The target is a lipocalin family protein from an unclassified Mangrovimonas, possibly a single domain of it: MIKQNYLFWFLMLFILFSCSSNVEQGSSQNQNRALWGVWGHVALSIEGGDPITLYCPLILSVGATDFQEMRYYNDACESLDRTIGTYVFENSLITFQETDGPSYTSTVISLTDNEMVTQNIDSYSDEVMEHTWEKLDDI

The starting binder is a nanobody, numbered sequentially along its chain: QVQLQESGGGLVQAGGSLRLSCAASGNVYSIIYMGWYRQAPGKEREFVAGIINDYTNYADSVKGRFTISRDNAKNTVYLQMNSLKPEDTAVYYCAARIAHRDYYYWGQGTQVTVSS

Co-folded model of the target and the binder:
Amino acid sequence: MIKQNYLFWFLMLFILFSCSSNVEQGSSQNQNRALWGVWGHVALSIEGGDPITLYCPLILSVGATDFQEMRYYNDACESLDRTIGTYVFENSLITFQETDGPSYTSTVISLTDNEMVTQNIDSYSDEVMEHTWEKLDDI
Amino acid sequence: QVQLQESGGGLVQAGGSLRLSCAASGNVYSIIYMGWYRQAPGKEREFVAGIINDYTNYADSVKGRFTISRDNAKNTVYLQMNSLKPEDTAVYYCAARIAHRDYYYWGQGTQVTVSS
Repeated sequence: MIKQNYLFWFLMLFILFSCSSNVEQGSSQNQNRALWGVWGHVALSIEGGDPITLYCPLILSVGATDFQEMRYYNDACESLDRTIGTYVFENSLITFQETDGPSYTSTVISLTDNEMVTQNIDSYSDEVMEHTWEKLDDI
Repeated sequence: QVQLQESGGGLVQAGGSLRLSCAASGNVYSIIYMGWYRQAPGKEREFVAGIINDYTNYADSVKGRFTISRDNAKNTVYLQMNSLKPEDTAVYYCAARIAHRDYYYWGQGTQVTVSS
């Protein structure tokens, strides 16, 4: 009973991700599936410089059409600030739309089963910023 | 959920100095970039200086005259402005961004006026 209920919740999560993309079944859904997963931020490189590691975890959970960004903070990284929204992935460009919030983009430079590299150009300094993400284990 | 408060602006004669401060509050641990920008009347807002960890960058027009620094204990960045010119007259804005986002939180600005 408890074990089956736990599996049901996990299956419901995957089903929700899949169902959200039914409107457009072609290439848009296939592109999104490559991004699906829970990603941990591991490095920032500015203009190809030495990697910078964030003090606390930054986790990006990507579903079928939605995302959740989890930003841990305080000295023990125990507090959590969270953002949710939707996204579109086209032509290697992810456009994030926060629920009742701003929109912003990232370019996917590389994407494997275990690693994602995204890039943005700082709109004020023109510096190229590369973010390396590692896929965290599934449930 | 970041709030920014600038201070330290004012009126100064050409050749003088000012130090601007920007105190951040809210979820400050996820901020990886803070910077200074300025807007003169009738002009677009322009980049002045930025800081990410130990990395600093400056607009060409202020290199050698302005210095950005950060006090992590106070979650505050500073802009030391030396050898001020009338062309430096503007409202100076503090900005911050979180992680991988190209989206900025802005302060309300502080006026700097440099008289000849």

All structures and binding effects described here come from computation, and none has been measured in a laboratory.

I98Y, in CDR3, makes a much better predicted binder than the starting design. Isoleucine only rests against target R71, whereas tyrosine keeps that contact and adds a hydrogen bond. A ring with a polar tip plausibly suits arginine, which offers both a flat surface and hydrogen-bond donors. Binder D102 also gains contacts with target S123. This variant becomes the reference.

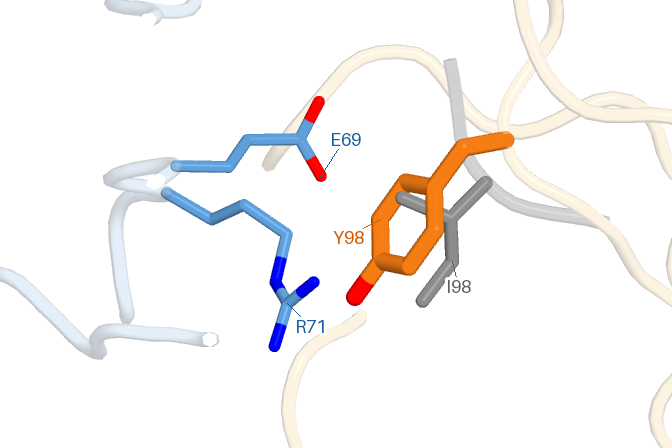
I98Y beside target E69 and R71, with the old side chain gray, the new one orange and target residues blue. Here and below, any dashes link polar atoms that lie close in one sampled model; the text follows the consensus of the predictions, so the two can differ.

With N53L+T56I in CDR2, the modelled interaction gets much weaker. Leucine still touches target I52 but cannot make the asparagine's hydrogen bond to the backbone of target T53. Position 56 has no lasting contact in either form. Binder Y33 also loses its hydrogen bond to target E127 and its contact with M129. These losses may matter, but neither swap is tested alone.

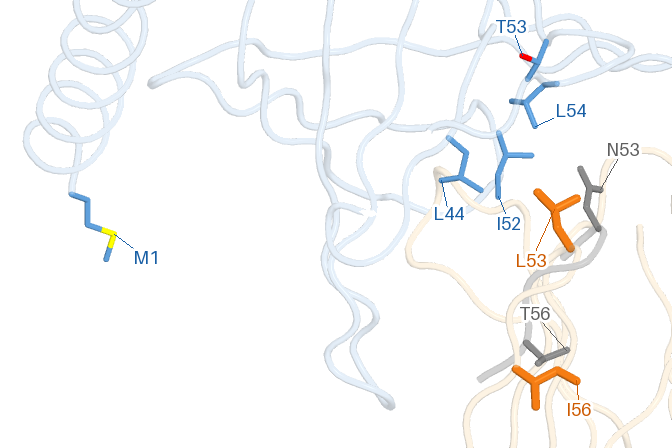
N53L+T56I with target I52, T53 and L54.

Y29G+T56I is expected to be a far weaker binder. In CDR1, tyrosine lies against target Y73, N74 and D75, while glycine only grazes Y72 and Y73. Removing the ring is a plausible cost. However, binder Y33 again loses E127 and M129, as in the previous T56I variant, so that swap may contribute indirectly.

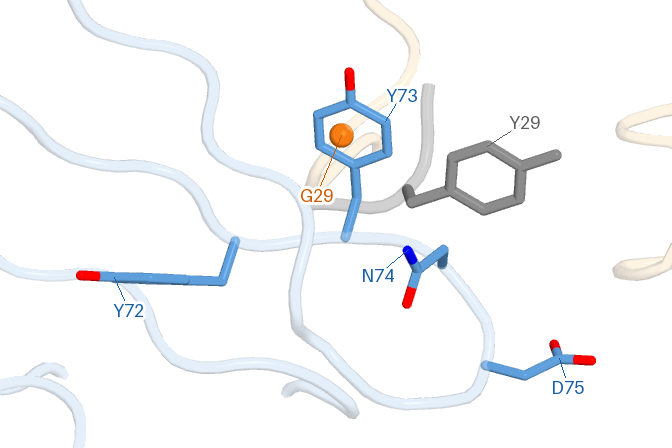
Y29G with target Y72, Y73, N74 and D75.

The predicted effect of N57G+Y103W is strongly negative. In the reference, CDR2 residue N57 hydrogen-bonds to target E127, and CDR3 residue Y103 touches target P102. Glycine removes the amide and tryptophan adds bulk. The variant has no reliably modelled binding position, so its contacts cannot show which change matters.

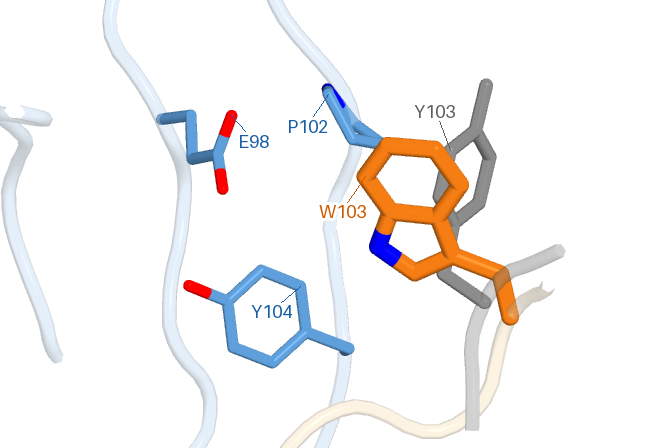
Y103W with target E98, P102 and Y104.

Y55S, in CDR2, is a much poorer predicted binder. Tyrosine lies against target I46 and hydrogen-bonds to E127, whereas serine holds no lasting contact. Binder Y33 loses E127 and M129 too. A hydroxyl alone is evidently not enough, and the ring probably supplies both reach and a nonpolar surface for I46.

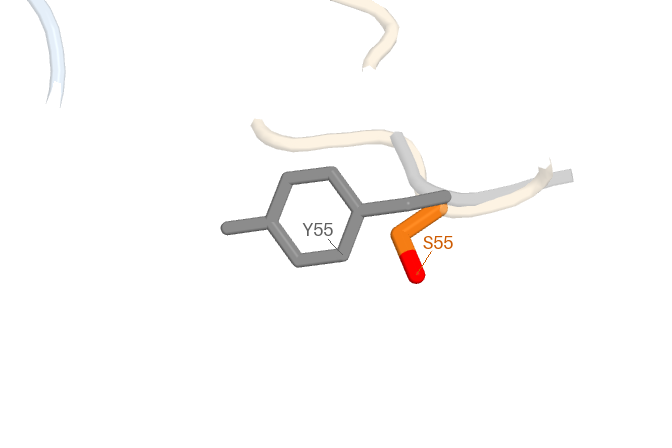
Y55S, with the old binder overlaid on the new pose and no target residue near enough to draw.

N57G+A99G greatly weakens the modelled interaction. The reference uses the N57 side chain to bond with target E127 and the backbone of A99, in CDR3, to bond with target H131. Glycine could keep a backbone bond, but it may loosen both loops. As with the earlier N57G variant, no dependable placement emerges, so this explanation is tentative.

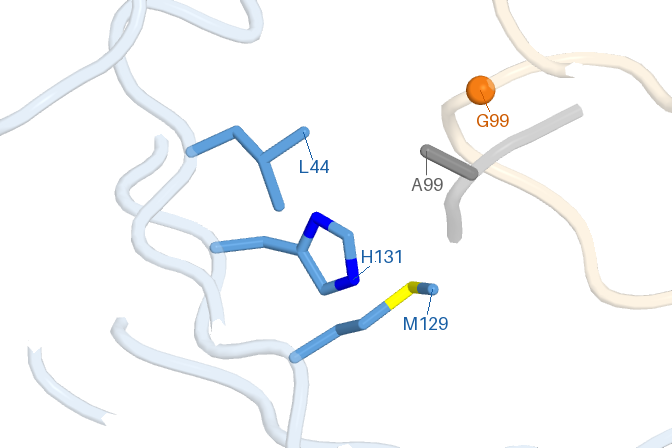
A99G overlaid on the earlier design's pose, with target L44, M129 and H131.

For Y55W+N57I, the predicted effect is large and negative. Both original CDR2 residues hydrogen-bond to target E127. Isoleucine cannot do so through its side chain, and tryptophan carries its donor in a different place. Disrupting this pair is a reasonable suspicion, though the variant's position is too uncertain to assign new contacts.

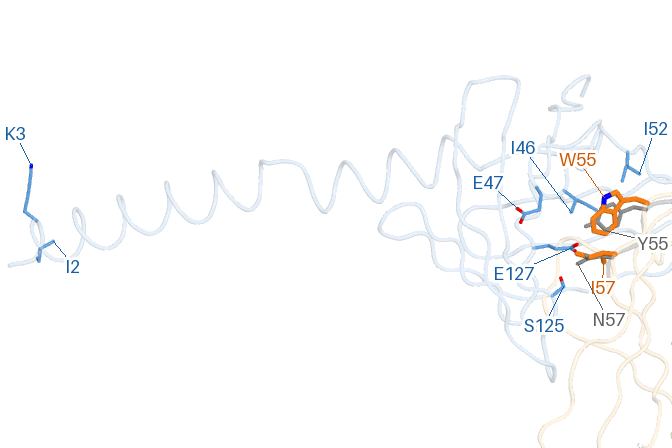
Y55W+N57I with target I46, E47, I52 and E127.

I31L+Y103V is a better predicted binder. In CDR1, leucine keeps the isoleucine's contact with target L54 and also reaches L44, perhaps because its branch lies farther from the backbone. In CDR3, valine keeps the contact with target P102 and adds target Y104. Both appear to fit their nonpolar neighbors well, and the gain cannot be divided between them. The pair joins I98Y in the reference.

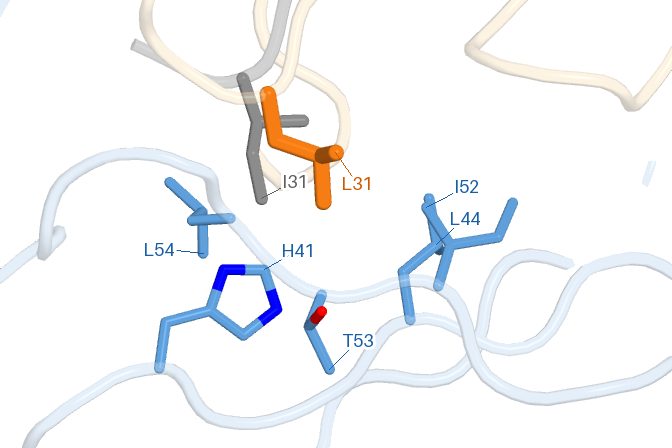
I31L with target H41, L44 and L54.

The modelled interaction gets much weaker with N57Q+Y98P. Glutamine preserves the hydrogen bond to target E127, but proline gives up the tyrosine's contact with target R71. Binder L31 and A99 also lose target L44. Proline may distort CDR3 as well as removing a useful ring, although the longer glutamine could share the blame.

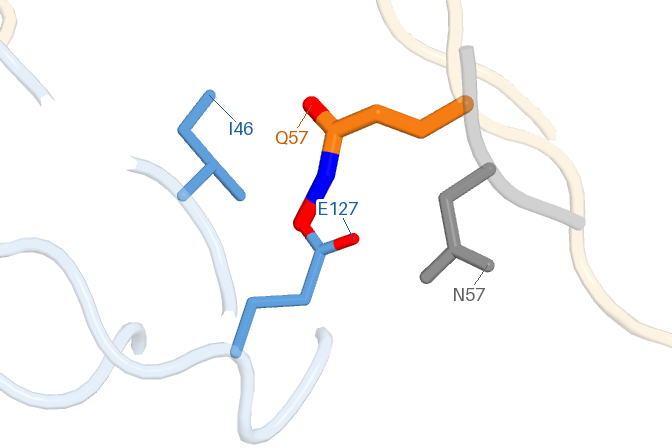
N57Q with target I46 and E127.

N57R alone is expected to be a far weaker binder. Arginine replaces the hydrogen bond to target E127 with a salt bridge, which looks attractive in isolation. Yet binder Y33 loses E127, and L31 loses target L44. The long side chain may disturb the arrangement around the glutamate, costing more than the charge pair returns.

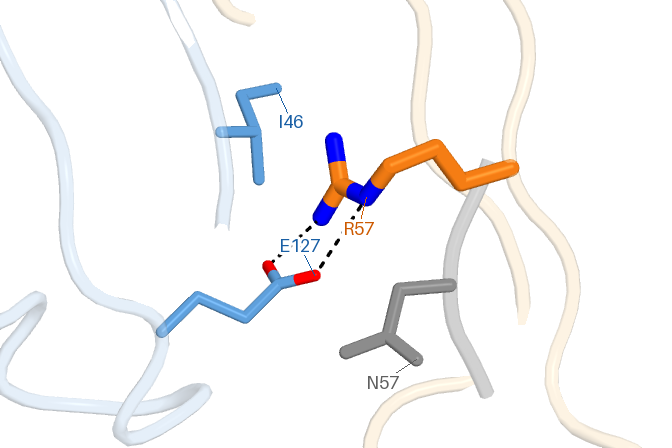
N57R with target I46 and E127.

N27I+Y33N, both in CDR1, gives a much poorer predicted binder. Asparagine 27 touches target Y73, which isoleucine only brushes. Tyrosine 33 hydrogen-bonds to target E127 and lies against M129, while asparagine makes only glancing contact with D122 and M129. The binder's A99 backbone also loses its bond to target H131. The shorter residue at 33 probably cannot reach E127, but its share of the loss is unknown.

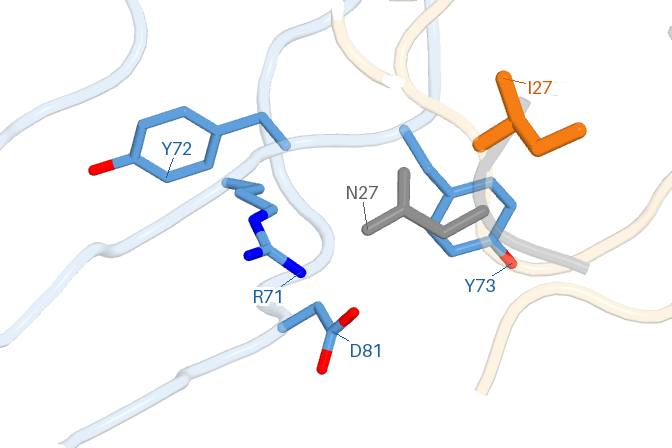
N27I with target R71, Y73 and D81.

Y29R+Y33W has a strongly negative predicted effect. Arginine keeps the contacts with target Y73 and N74, adds target Y55 and forms a salt bridge with D75. Tryptophan still covers target E127 and M129 but lacks the tyrosine's hydrogen bond to E127. Framework residue R45 of the binder also loses target Y124. The missing hydrogen bond may matter, and the new salt bridge does not rescue the pair.

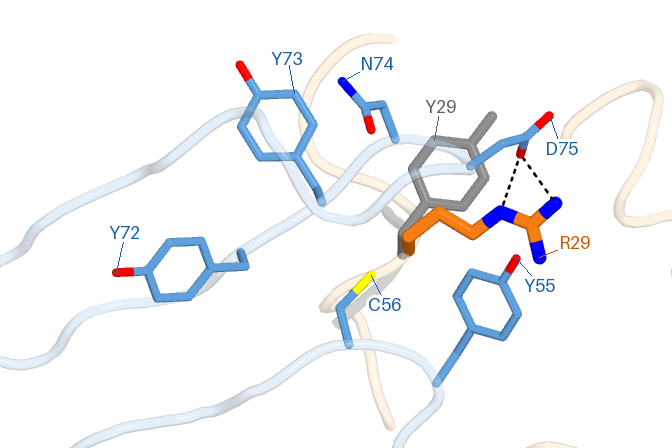
Y29R with target Y55, Y73, N74 and D75.

S30K+N53V leaves predicted binding about the same. In CDR1, lysine trades the serine's contact with target R71 for a salt bridge with D75. In CDR2, valine touches target I52 as asparagine does. Meanwhile, binder L31 loses target L44 and A99 loses its backbone bond to target H131. Gains and losses may cancel, and the reference stays unchanged.

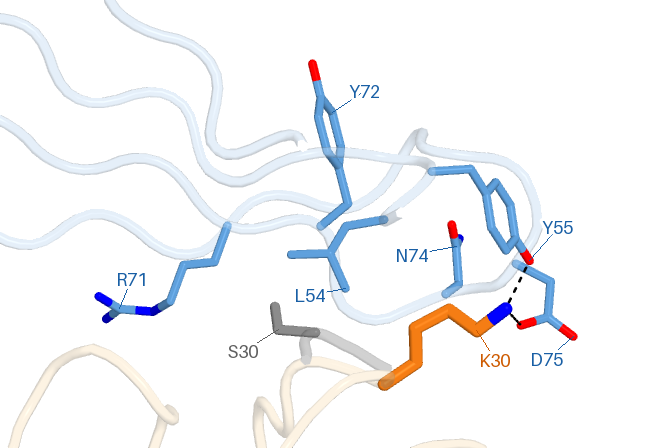
S30K with target R71, N74 and D75.

With H100Q+Y104H in CDR3, the modelled interaction gets stronger. Glutamine keeps the histidine's hydrogen bond to target E69 and its contact with H131. It gives up L58 and W133, but its backbone now bonds to H131. At 104, histidine does what tyrosine did, bonding to target D122 and resting against Y124. The flexible glutamine may let the loop sit closer to the target strand, though either swap could supply the gain. Both enter the reference.

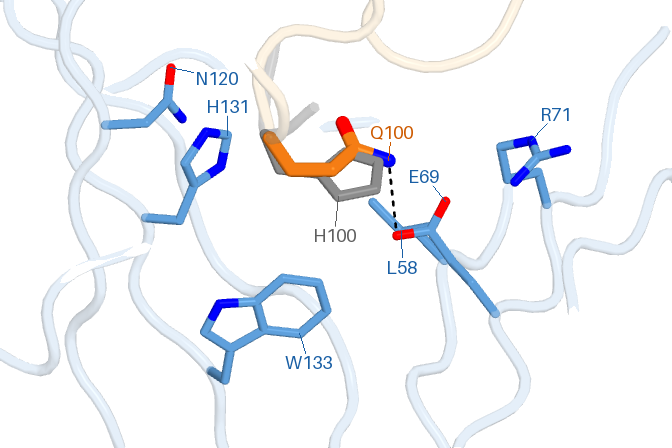
H100Q with target L58, E69, H131 and W133.

Y55K+H104L is expected to be a much weaker binder. Lysine loses target I46 and hardly reaches E127, despite their opposite charges. Leucine retains neither the hydrogen bond to target D122 nor the contact with Y124. The binder shifts, and its L31 leaves target H41, L44 and L54. Each swap removes a ring that can hydrogen-bond, so two anchors are probably lost together.

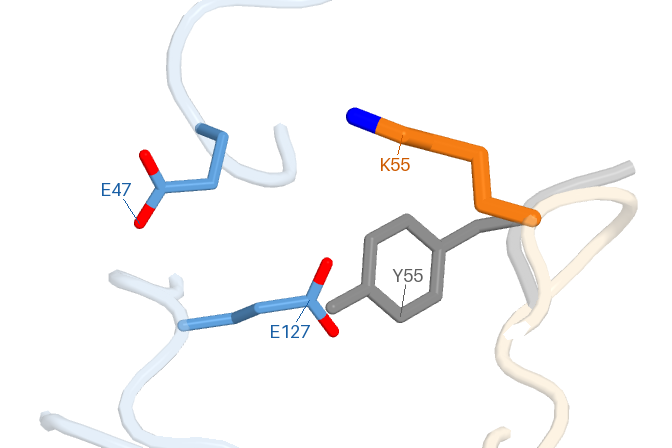
Y55K, with the old binder overlaid on the new pose, near target E47 and E127.

Q100S is a poorer predicted binder. Serine still hydrogen-bonds to target E69, but the close packing with E69 and H131 disappears, along with the backbone bond to H131. Binder L31 also loses target H41. This suggests that position 100 needs enough side chain to fill the site as well as a polar tip.

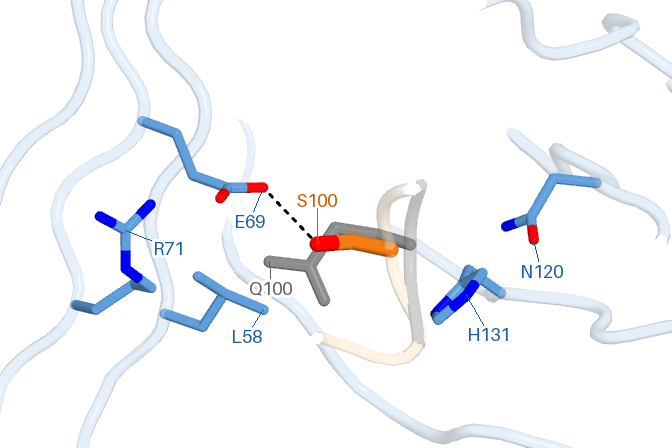
Q100S with target E69, N120 and H131.

The predicted effect of N57V+A99L is heavily negative. Valine loses the hydrogen bond to target E127 and only skims it and I46. Leucine keeps the alanine's contact with target L44 and backbone bond to N120, and adds L54, but the backbone bond to H131 goes. Binder L31 loses target H41, L44 and L54. The two leucines may compete for one patch, although N57V could also account for the decline.

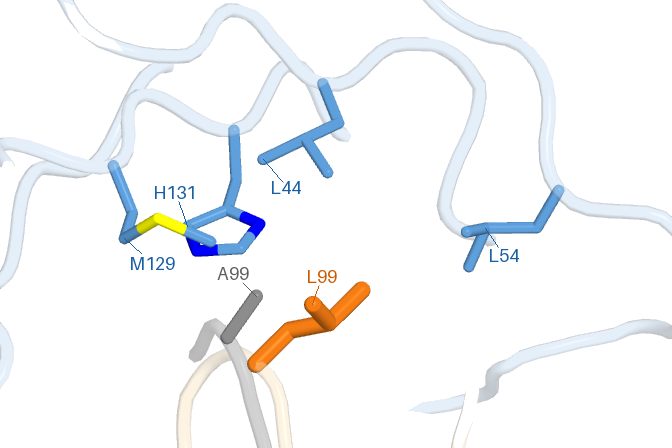
A99L with target L44, L54, M129 and H131.

N27M+N57R weakens the modelled interaction. Methionine keeps neither of the asparagine's contacts with target Y73 and D81. Arginine again forms a salt bridge with target E127, while binder Q100 loses its backbone bond to target H131 and F47 loses target Y124. The result fits the earlier N57R variant, but the effect of N27M is not isolated.

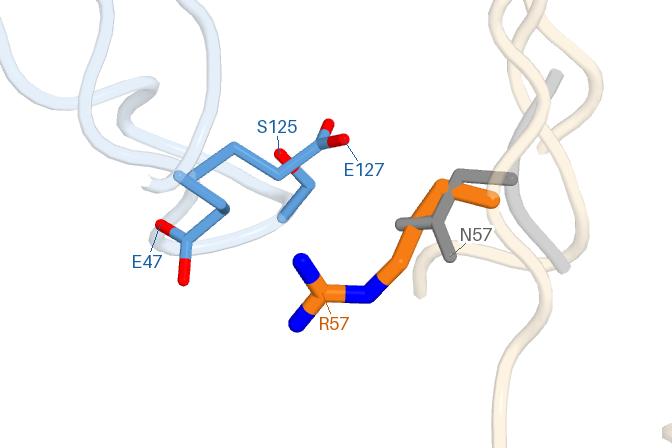
N57R with target E47, S125 and E127.

The best design overall carries I31L+I98Y+H100Q+Y103V+Y104H. It has a confidently modelled interface and is a much better predicted binder than the start: QVQLQESGGGLVQAGGSLRLSCAASGNVYSLIYMGWYRQAPGKEREFVAGIINDYTNYADSVKGRFTISRDNAKNTVYLQMNSLKPEDTAVYYCAARYAQRDVHYWGQGTQVTVSS

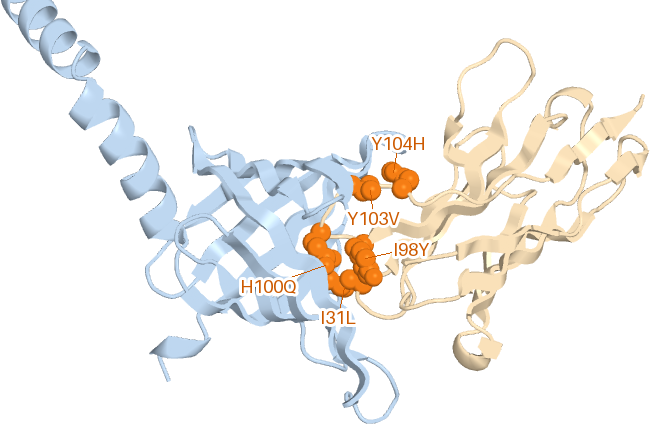
The final complex, with the target pale blue, the binder pale orange and the changed side chains as orange spheres.

The predictions favor a binder whose CDR3 combines close packing with hydrogen bonds. The clearest single gain is tyrosine at 98, against target R71. Alanine at 99 and glutamine at 100 make backbone bonds to target H131, with the glutamine side chain also bonding to E69. At 104, a polar ring such as histidine or tyrosine serves target D122 and Y124. Binder R97 and R101 supply salt bridges and framework Y37, R45, F47 and W106 surround target Y124, though none of these is varied here.

Around target E127, the predictions favor neutral hydrogen-bond donors: tyrosines at binder positions 33 and 55 and asparagine at 57. Every variant altering one of them fares worse, although only Y55S and N57R are tested alone. Moderate-sized nonpolar residues appear to suit the other patches, with leucine at 31 against target L44 and L54, and valine at 103 against target P102 and Y104. The evidence also leans toward keeping binder N27 and Y29 beside target Y73.

The predictions argue against shrinking 55 or 100 to serine and, less directly, against glycine or proline at contacting loop positions and extra bulk at 99. They also discourage adding a positive charge simply because an acidic target residue is nearby, since no variant that does so improves predicted binding.